# Side-chain swaps in a minibinder against an IS200/IS605 family transposase

The target was a bacterial IS200/IS605 family transposase.

Target sequence: MRKPYTQLFVHLVWATWDRLPLLDHALRPRVYRCIQAEAFKVGCEVGAIGGIEDHVHVLARCSPAVSVSNLVKQIKGSSSRMVQRELRPGEFFKWQGSYGAFSIAETNIQAVRRYIRRQEEHHRTGRLNATLERTVIDD

Starting binder sequence: MSREERAEREFRRLIERLSAKDPEVRRLGERFLADLRRTRGLSPPAQERASRMATVAFLRGLPPADWDEVFKRVRRLRRARRRR

The two are predicted to dock like this:
Amino acid sequence: MRKPYTQLFVHLVWATWDRLPLLDHALRPRVYRCIQAEAFKVGCEVGAIGGIEDHVHVLARCSPAVSVSNLVKQIKGSSSRMVQRELRPGEFFKWQGSYGAFSIAETNIQAVRRYIRRQEEHHRTGRLNATLERTVIDD
Amino acid sequence: MSREERAEREFRRLIERLSAKDPEVRRLGERFLADLRRTRGLSPPAQERASRMATVAFLRGLPPADWDEVFKRVRRLRRARRRR
């Protein structure tokens, strides 16, 4: 079977439950590594991961066979189980039930990568991209 | 009775019930209330950060089976207090 040429990029964002500051500096790299490995298993390559103590941003290039909902289910579920079972047993950890997902044009990839890599700076200064921070539908 | 007083009473009632199985829960609950009280003099952003940290510390001391019920009371208490 011939592989198609695709440039399918998504930006994903989701928070911890009630935005509690559960992702401390020691935990983040291990959570990010799990997300990267699990995304690879379902056919996505992570180009950037970042965030602060209460949310995560992921930029991923995905195979055309991958549903966004299945990708998110896999990476949130696996990372939550790893934290609860292996990294911090007995400590409260829970993701929010929702997430934001946005298709990203190839010409915007580097700007999105920079935004993800500078999350602490953006949240400290208030220079936020409101679209990329949205995880819920407004009523 | 104020919303804060009602929320605190409901929180204490839950803590008392849980402490029948684990007396340490009473100590943790009182520590949490004290932590929340200490945030009253902080700016609104600092108060929110401190109350979130107090919440994390409290939930860590509880078995997973209790988290959902306790969190509901904690959220109500934090919301009632913020309106001051």

All structures and binding outcomes described here were predicted by computation, and none came from an experiment.

1. Carrying R52Y and W67I, the binder formed a weaker predicted interaction with the target than the starting design did. The swaps put an aromatic ring in place of a positive charge on helix 3 and a branched side chain in place of a large ring on helix 4. Neither design could be placed reliably on the target, so contacts offered no explanation. The starting design remained the parent sequence.

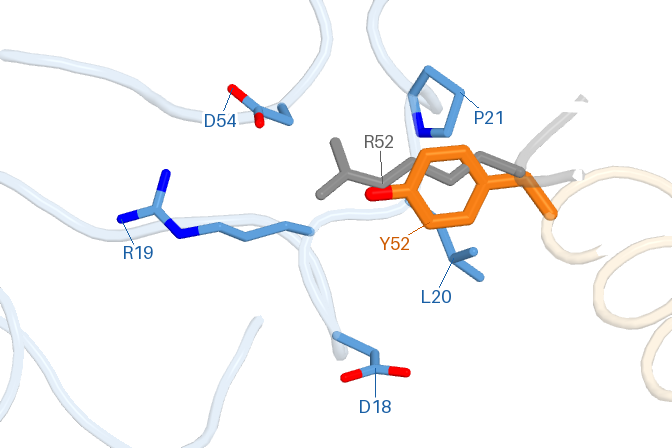
R52Y with target residues D18, R19, L20, P21 and D54, showing the old side chain in gray, the new one in orange and the target's residues in blue. These views use one predicted model apiece and draw its polar contacts as dashes; the discussion ignores those that don't recur across predictions.

2. Predicted affinity for the R52D variant went down. This swap shortened the side chain and reversed its charge. The binding position was still uncertain, which left the cause unknown, and the binder kept R52.

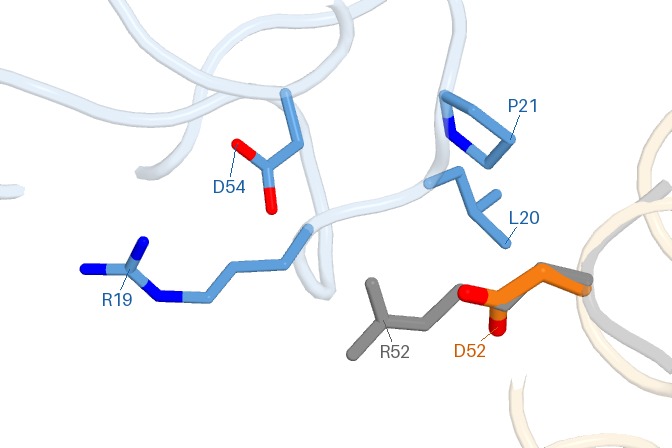
R52D with target residues R19, L20, P21 and D54.

3. The variant with R12L and R52F was predicted to bind the target worse. Arginines on helices 1 and 3 became hydrophobic residues, again without a dependable binding position. Neither swap could be blamed separately, and the pair was dropped.

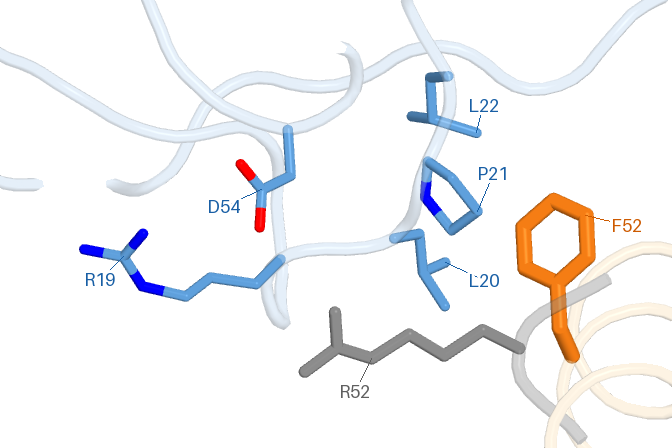
R52F with target residues R19, L20, P21, L22 and D54.

4. In the model, L28A and W67F appeared to leave the binder better at binding the target. It now settled against target loops, with F67 on helix 4 resting on target E91 and F92, while A28 on helix 2 made no lasting contact. Phenylalanine may have fitted beside the target's aromatic ring more easily than the bulkier tryptophan, although an indirect effect of L28A was also possible. Both swaps entered the parent sequence.

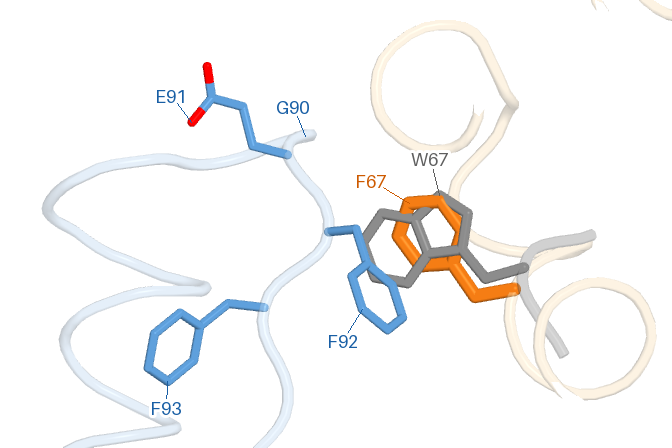
W67F with target residues G90, E91, F92 and F93.

5. After T55M, the binder showed a loss in predicted affinity relative to the parent sequence. T55 on helix 3 had lain against target L20. Methionine kept that contact and also reached target W17, but binder R52 lost its own packing against L20. The longer side chain may have crowded its neighbour, so that gaining one contact cost another. T55 stayed.

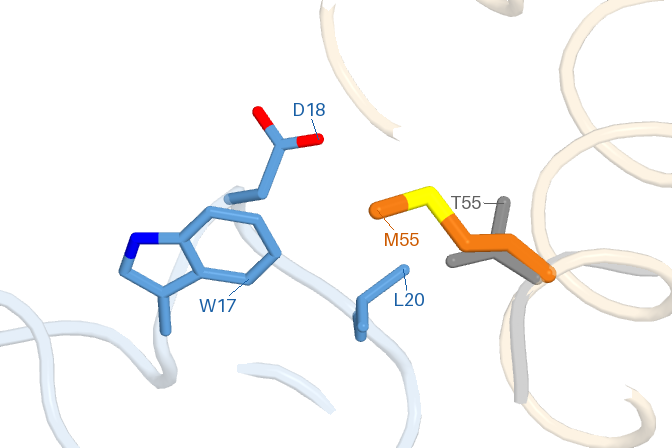
T55M with target residues W17, D18 and L20.

6. Carrying F67H and R75W, the binder formed a far weaker modelled interaction than the parent sequence. On helix 4, F67 had packed against target E91 and F92, and R75 against target W17 and D18. The variant had no well-defined place on the target. A more polar ring beside F92 or the loss of a positive charge beside D18 could have been responsible, and both swaps were discarded.

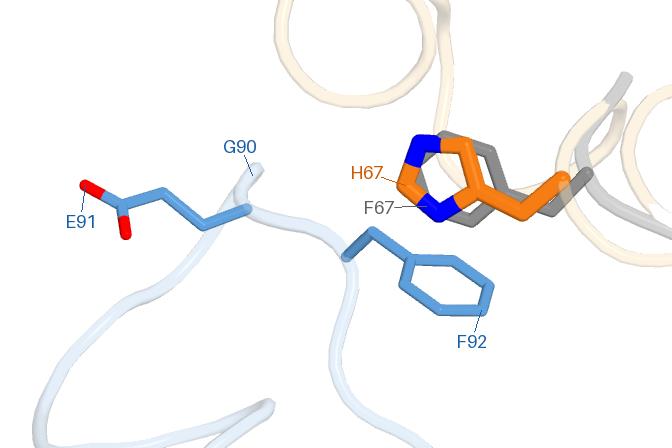
F67H with target residues G90, E91 and F92.

7. Predicted affinity for the variant with V56W and R75F fell sharply. V56 on helix 3 had nestled against target L20, P21 and L22, a hydrophobic stretch where tryptophan may have been too large. R75F also removed the charge next to target D18. With the binding position now uncertain, the two effects could not be separated, and the parent sequence was retained.

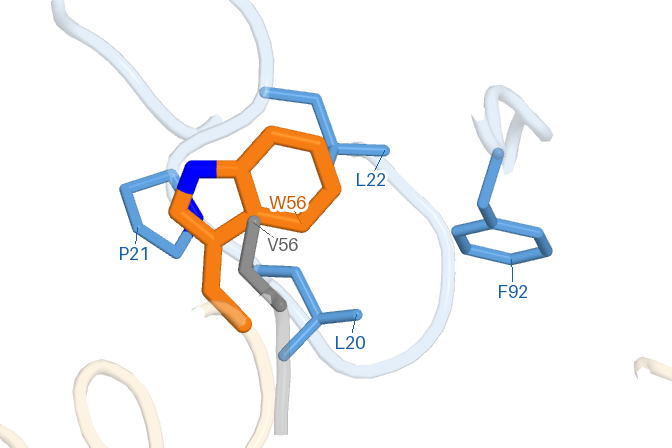
V56W with target residues L20, P21, L22 and F92.

8. The variant with R60A and R82Q was expected to bind much worse. R60 on helix 3 had only grazed target E91, and R82, in a binder loop, had only brushed target D18. Such light contacts did not readily explain why the binder lost its defined position, though both swaps removed positive charge near acidic residues and may have reduced longer-range attraction. Neither was kept.

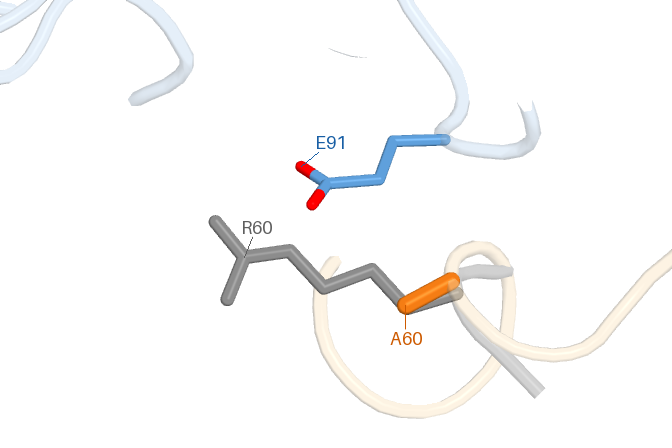
R60A with target residue E91.

9. In the model, L59W appeared to leave the binder far worse at binding the target. L59 on helix 3 had made hydrophobic contact with target F92, and this swap alone was enough to unsettle the complex. Since tryptophan is also largely hydrophobic, its size and rigid shape were the likelier problem. L59 stayed.

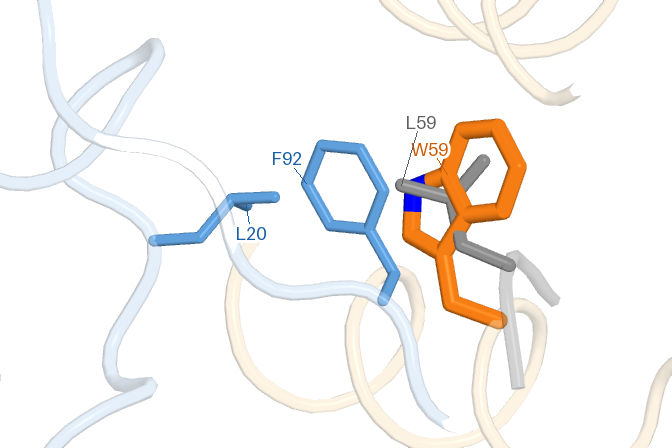
L59W with target residues L20 and F92.

10. After K21R and D35E, the binder showed a loss in computed affinity. These swaps, on helices 1 and 2, preserved charge, and neither position touched the target consistently before or after. Elsewhere, binder R52 lost its packing against target L20, and binder F71 its packing against target K94. Even conservative changes away from the interface thus seemed able to shift it, and the parent sequence stood.

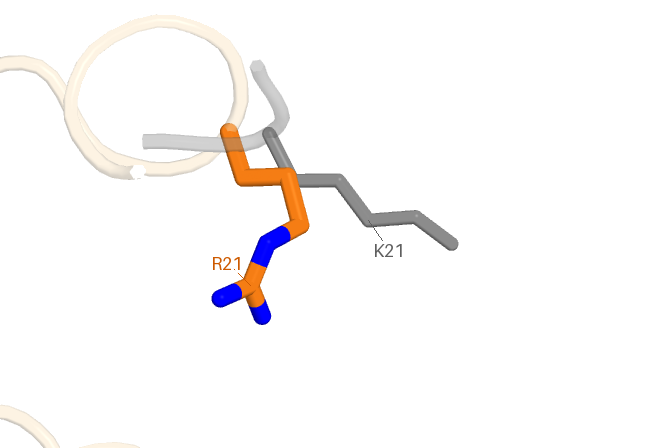
K21R, with no target residue close enough to be drawn.

11. Carrying R52V and R60S, the binder formed a much weaker predicted interaction than the parent sequence. Binder R52 had packed against target L20 and P21 while forming a salt bridge with target D54. Arginine can do both jobs because it has a long hydrocarbon stem and a charged tip, whereas valine lacks the reach and the charge. R60S also removed the arginine near target E91 and may have shared the blame. The variant had no reliable placement and was set aside.

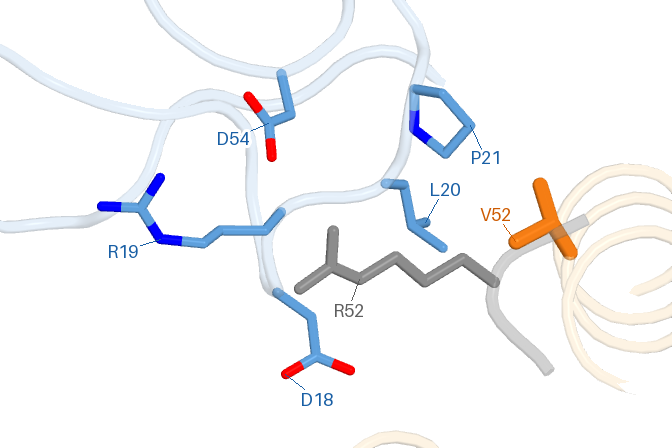
R52V with target residues D18, R19, L20, P21 and D54.

12. Predicted affinity for the variant with G29A and R52F dropped steeply. G29 on helix 2 had made no persistent target contact, while R52 had paired with target D54, which phenylalanine could not do. Loss of that salt bridge was a plausible reason why the binder no longer settled on the target, although G29A was not tested alone. Neither swap was carried forward.

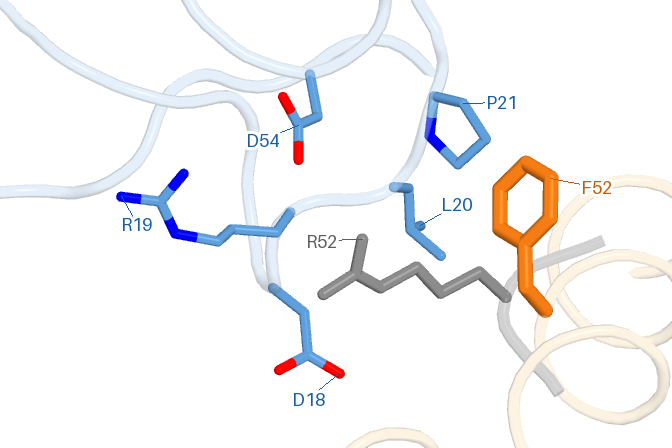
R52F with target residues D18, R19, L20, P21 and D54.

13. The variant with R12L and R81L was predicted to bind the target better. Neither position, on helices 1 and 4 respectively, made regular target contact as arginine or as leucine, so direct contacts did not explain the gain. The leucines might have steadied the binder's own fold or eased repulsion among its many arginines. The pair joined L28A and W67F in the parent sequence.

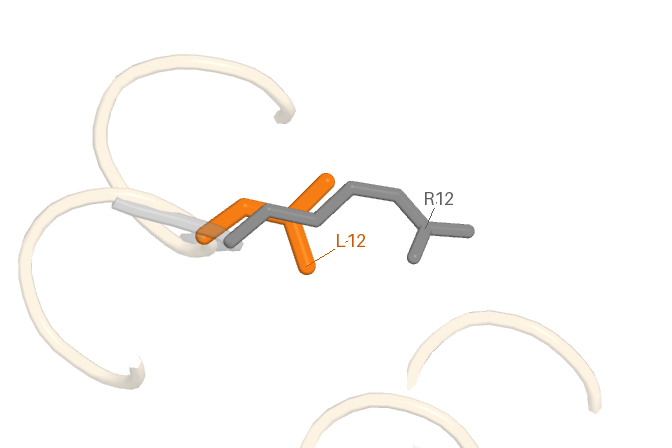
R12L, with no target residue near enough to be shown.

14. In the model, M53I and R75E appeared to leave the binder much worse at binding the target. M53 on helix 3 had only skimmed target P21, and isoleucine gave up that contact. R75 had lain against target W17 and D18, whereas glutamate put a negative charge close to D18. Binder R79 also lost its salt bridge with D18, and binder R60 its packing against target E91. Charge repulsion was the likeliest cause, though M53I may have contributed, and both swaps were rejected.

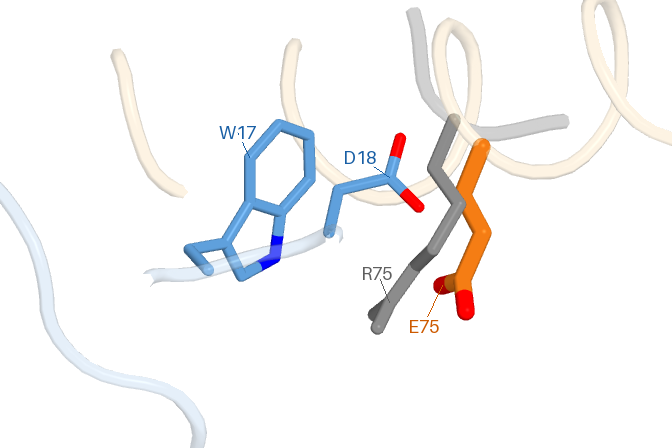
R75E with target residues W17 and D18.

15. After R60M and F71W, the binder showed a large loss in predicted affinity. In the parent sequence, R60 had packed against target E91 and formed a salt bridge with it, despite lying near the positive target R88. F71 on helix 4 had touched target W17, F92 and K94. Methionine could not keep the salt bridge, and tryptophan may have been too broad for its site. Either could have accounted for the variant's uncertain placement, and neither was kept.

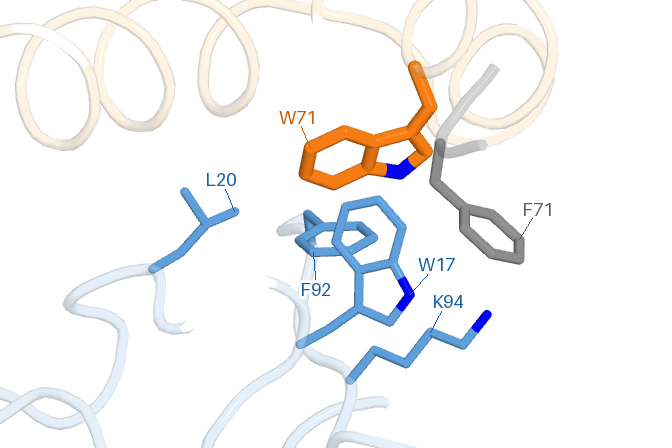
F71W with target residues W17, L20, F92 and K94.

16. Carrying R75M, the binder formed a far weaker computed interaction than the parent sequence. Methionine retained much of arginine's length and flexibility, yet the binder no longer held a clear position. This single swap suggested that the flat, positively charged tip mattered beside the target's aromatic W17 and acidic D18, in line with the losses seen in variants containing R75W, R75F and R75E. R75 stayed.

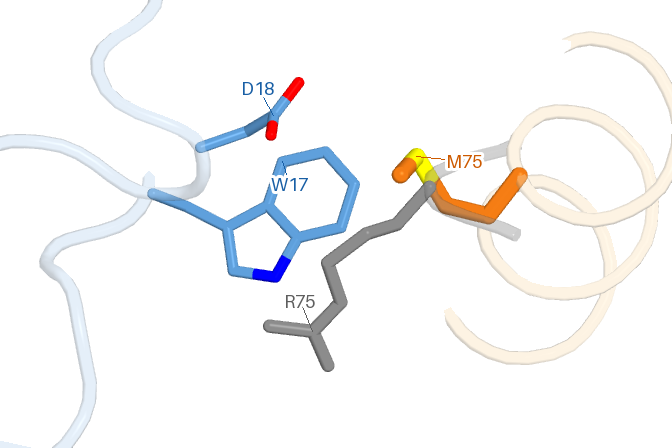
R75M with target residues W17 and D18.

17. Predicted affinity for the F71R variant rose greatly. Arginine packed against the same target residues as phenylalanine had, W17, F92 and K94, and binder F67 gained contact with target G90. The new positive charge lay close to that of K94, which would ordinarily be unfavorable. Attraction between arginine and the aromatic rings, known as a cation–π interaction, may have outweighed this, and a flexible chain may have fitted where tryptophan could not. F71R entered the parent sequence.

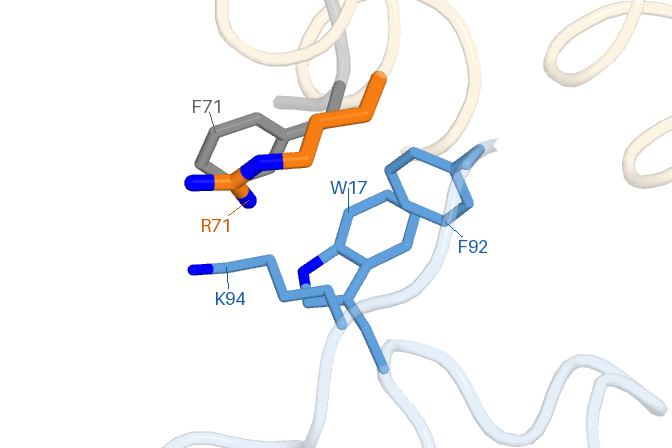
F71R with target residues W17, F92 and K94.

18. The variant with R52M and L59K was expected to bind far worse. Binder R52 had rested against target R19 and L20 and formed a salt bridge with target D54, while binder L59 had lain against target F92. The swaps thus removed a charge that had a partner and added one at a hydrophobic contact. Either might have cost the binder its defined position, and the parent sequence was unchanged.

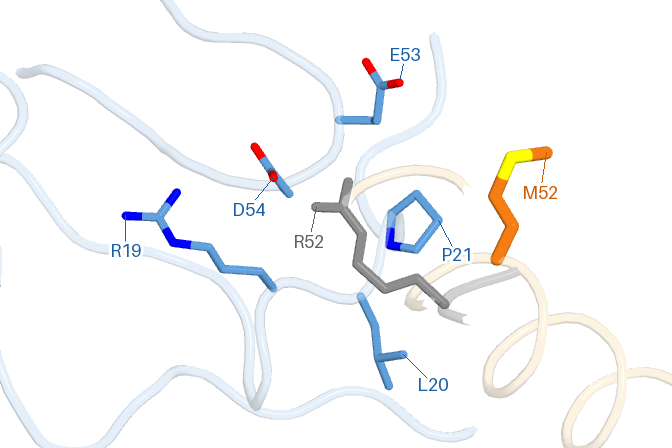
R52M with target residues R19, L20, P21, E53 and D54.

19. In the model, E10A and F67R appeared to leave the binder much worse at binding the target. Position 10 on helix 1 had no sustained target contact in either form. F67 had packed against target G90, E91 and F92, whereas arginine kept only the F92 packing and formed a hydrogen bond to the G90 backbone. Binder P64 lost contact with G90, while binder R60 gained contact with F92 and no longer lay close to target R88. The new interactions apparently did not make up for the ring's broader packing, though E10A could not be excluded as a cause. Both swaps were dropped.

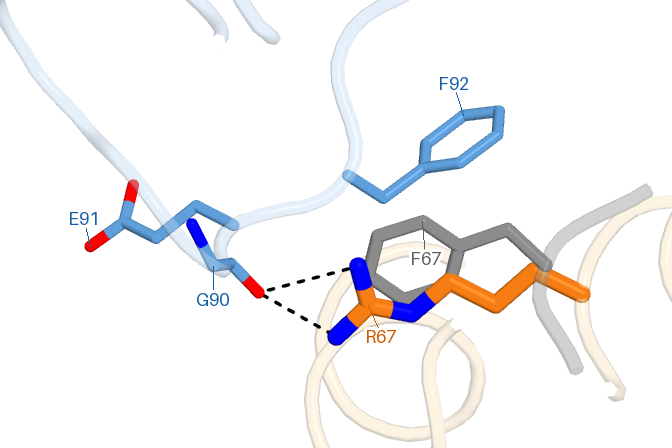
F67R with target residues G90, E91 and F92.

The best design overall was variant 17, which carried R12L, L28A, W67F, F71R and R81L. It was predicted to bind far better than the starting design, and its interface was modelled with confidence.

Final binder sequence: MSREERAEREFLRLIERLSAKDPEVRRAGERFLADLRRTRGLSPPAQERASRMATVAFLRGLPPADFDEVRKRVRRLRRALRRR

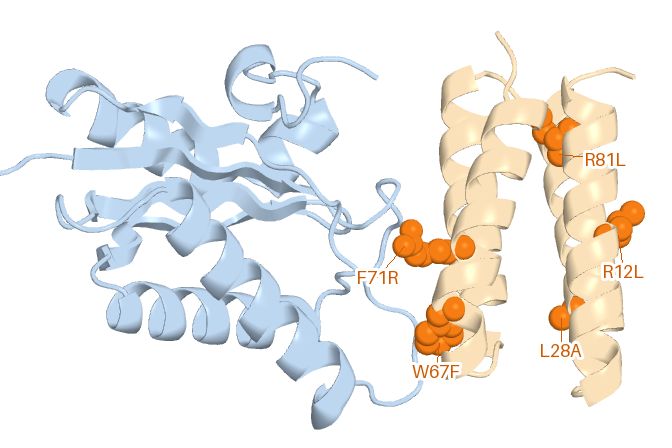
The whole final complex, with the target in pale blue, the binder in pale orange and the side chains that differ from the start as orange spheres.

The predictions favored a binder that laid helices 3 and 4 across the target's loops, with compact or medium-sized side chains at the hydrophobic contacts. Binder T55 met target L20, V56 met target L20, P21 and L22, and L59 met target F92. Binder P64 touched target G90, and a phenylalanine at binder position 67 covered target G90, E91 and F92.

Around this packing, the predictions favored arginines facing acidic or aromatic partners. Binder R52 formed a salt bridge with target D54, R78 with target D18, and R60 with target E91, with R60 also hydrogen-bonding to the backbone of target L22. Single swaps gave the clearest support to binder R75, beside target W17 and D18, and to binder R71, beside target W17 and F92. The accepted swaps at binder positions 12, 28 and 81 lay outside the interface, and their individual value remained unknown.

The predictions disfavored larger side chains at binder positions 55 and 59, and neutral or acidic replacements for R52 or R75. On the less certain evidence of paired swaps, they also argued against tryptophan at positions 56 and 71, removal of R60, lysine at position 59, and a polar or charged residue in place of F67.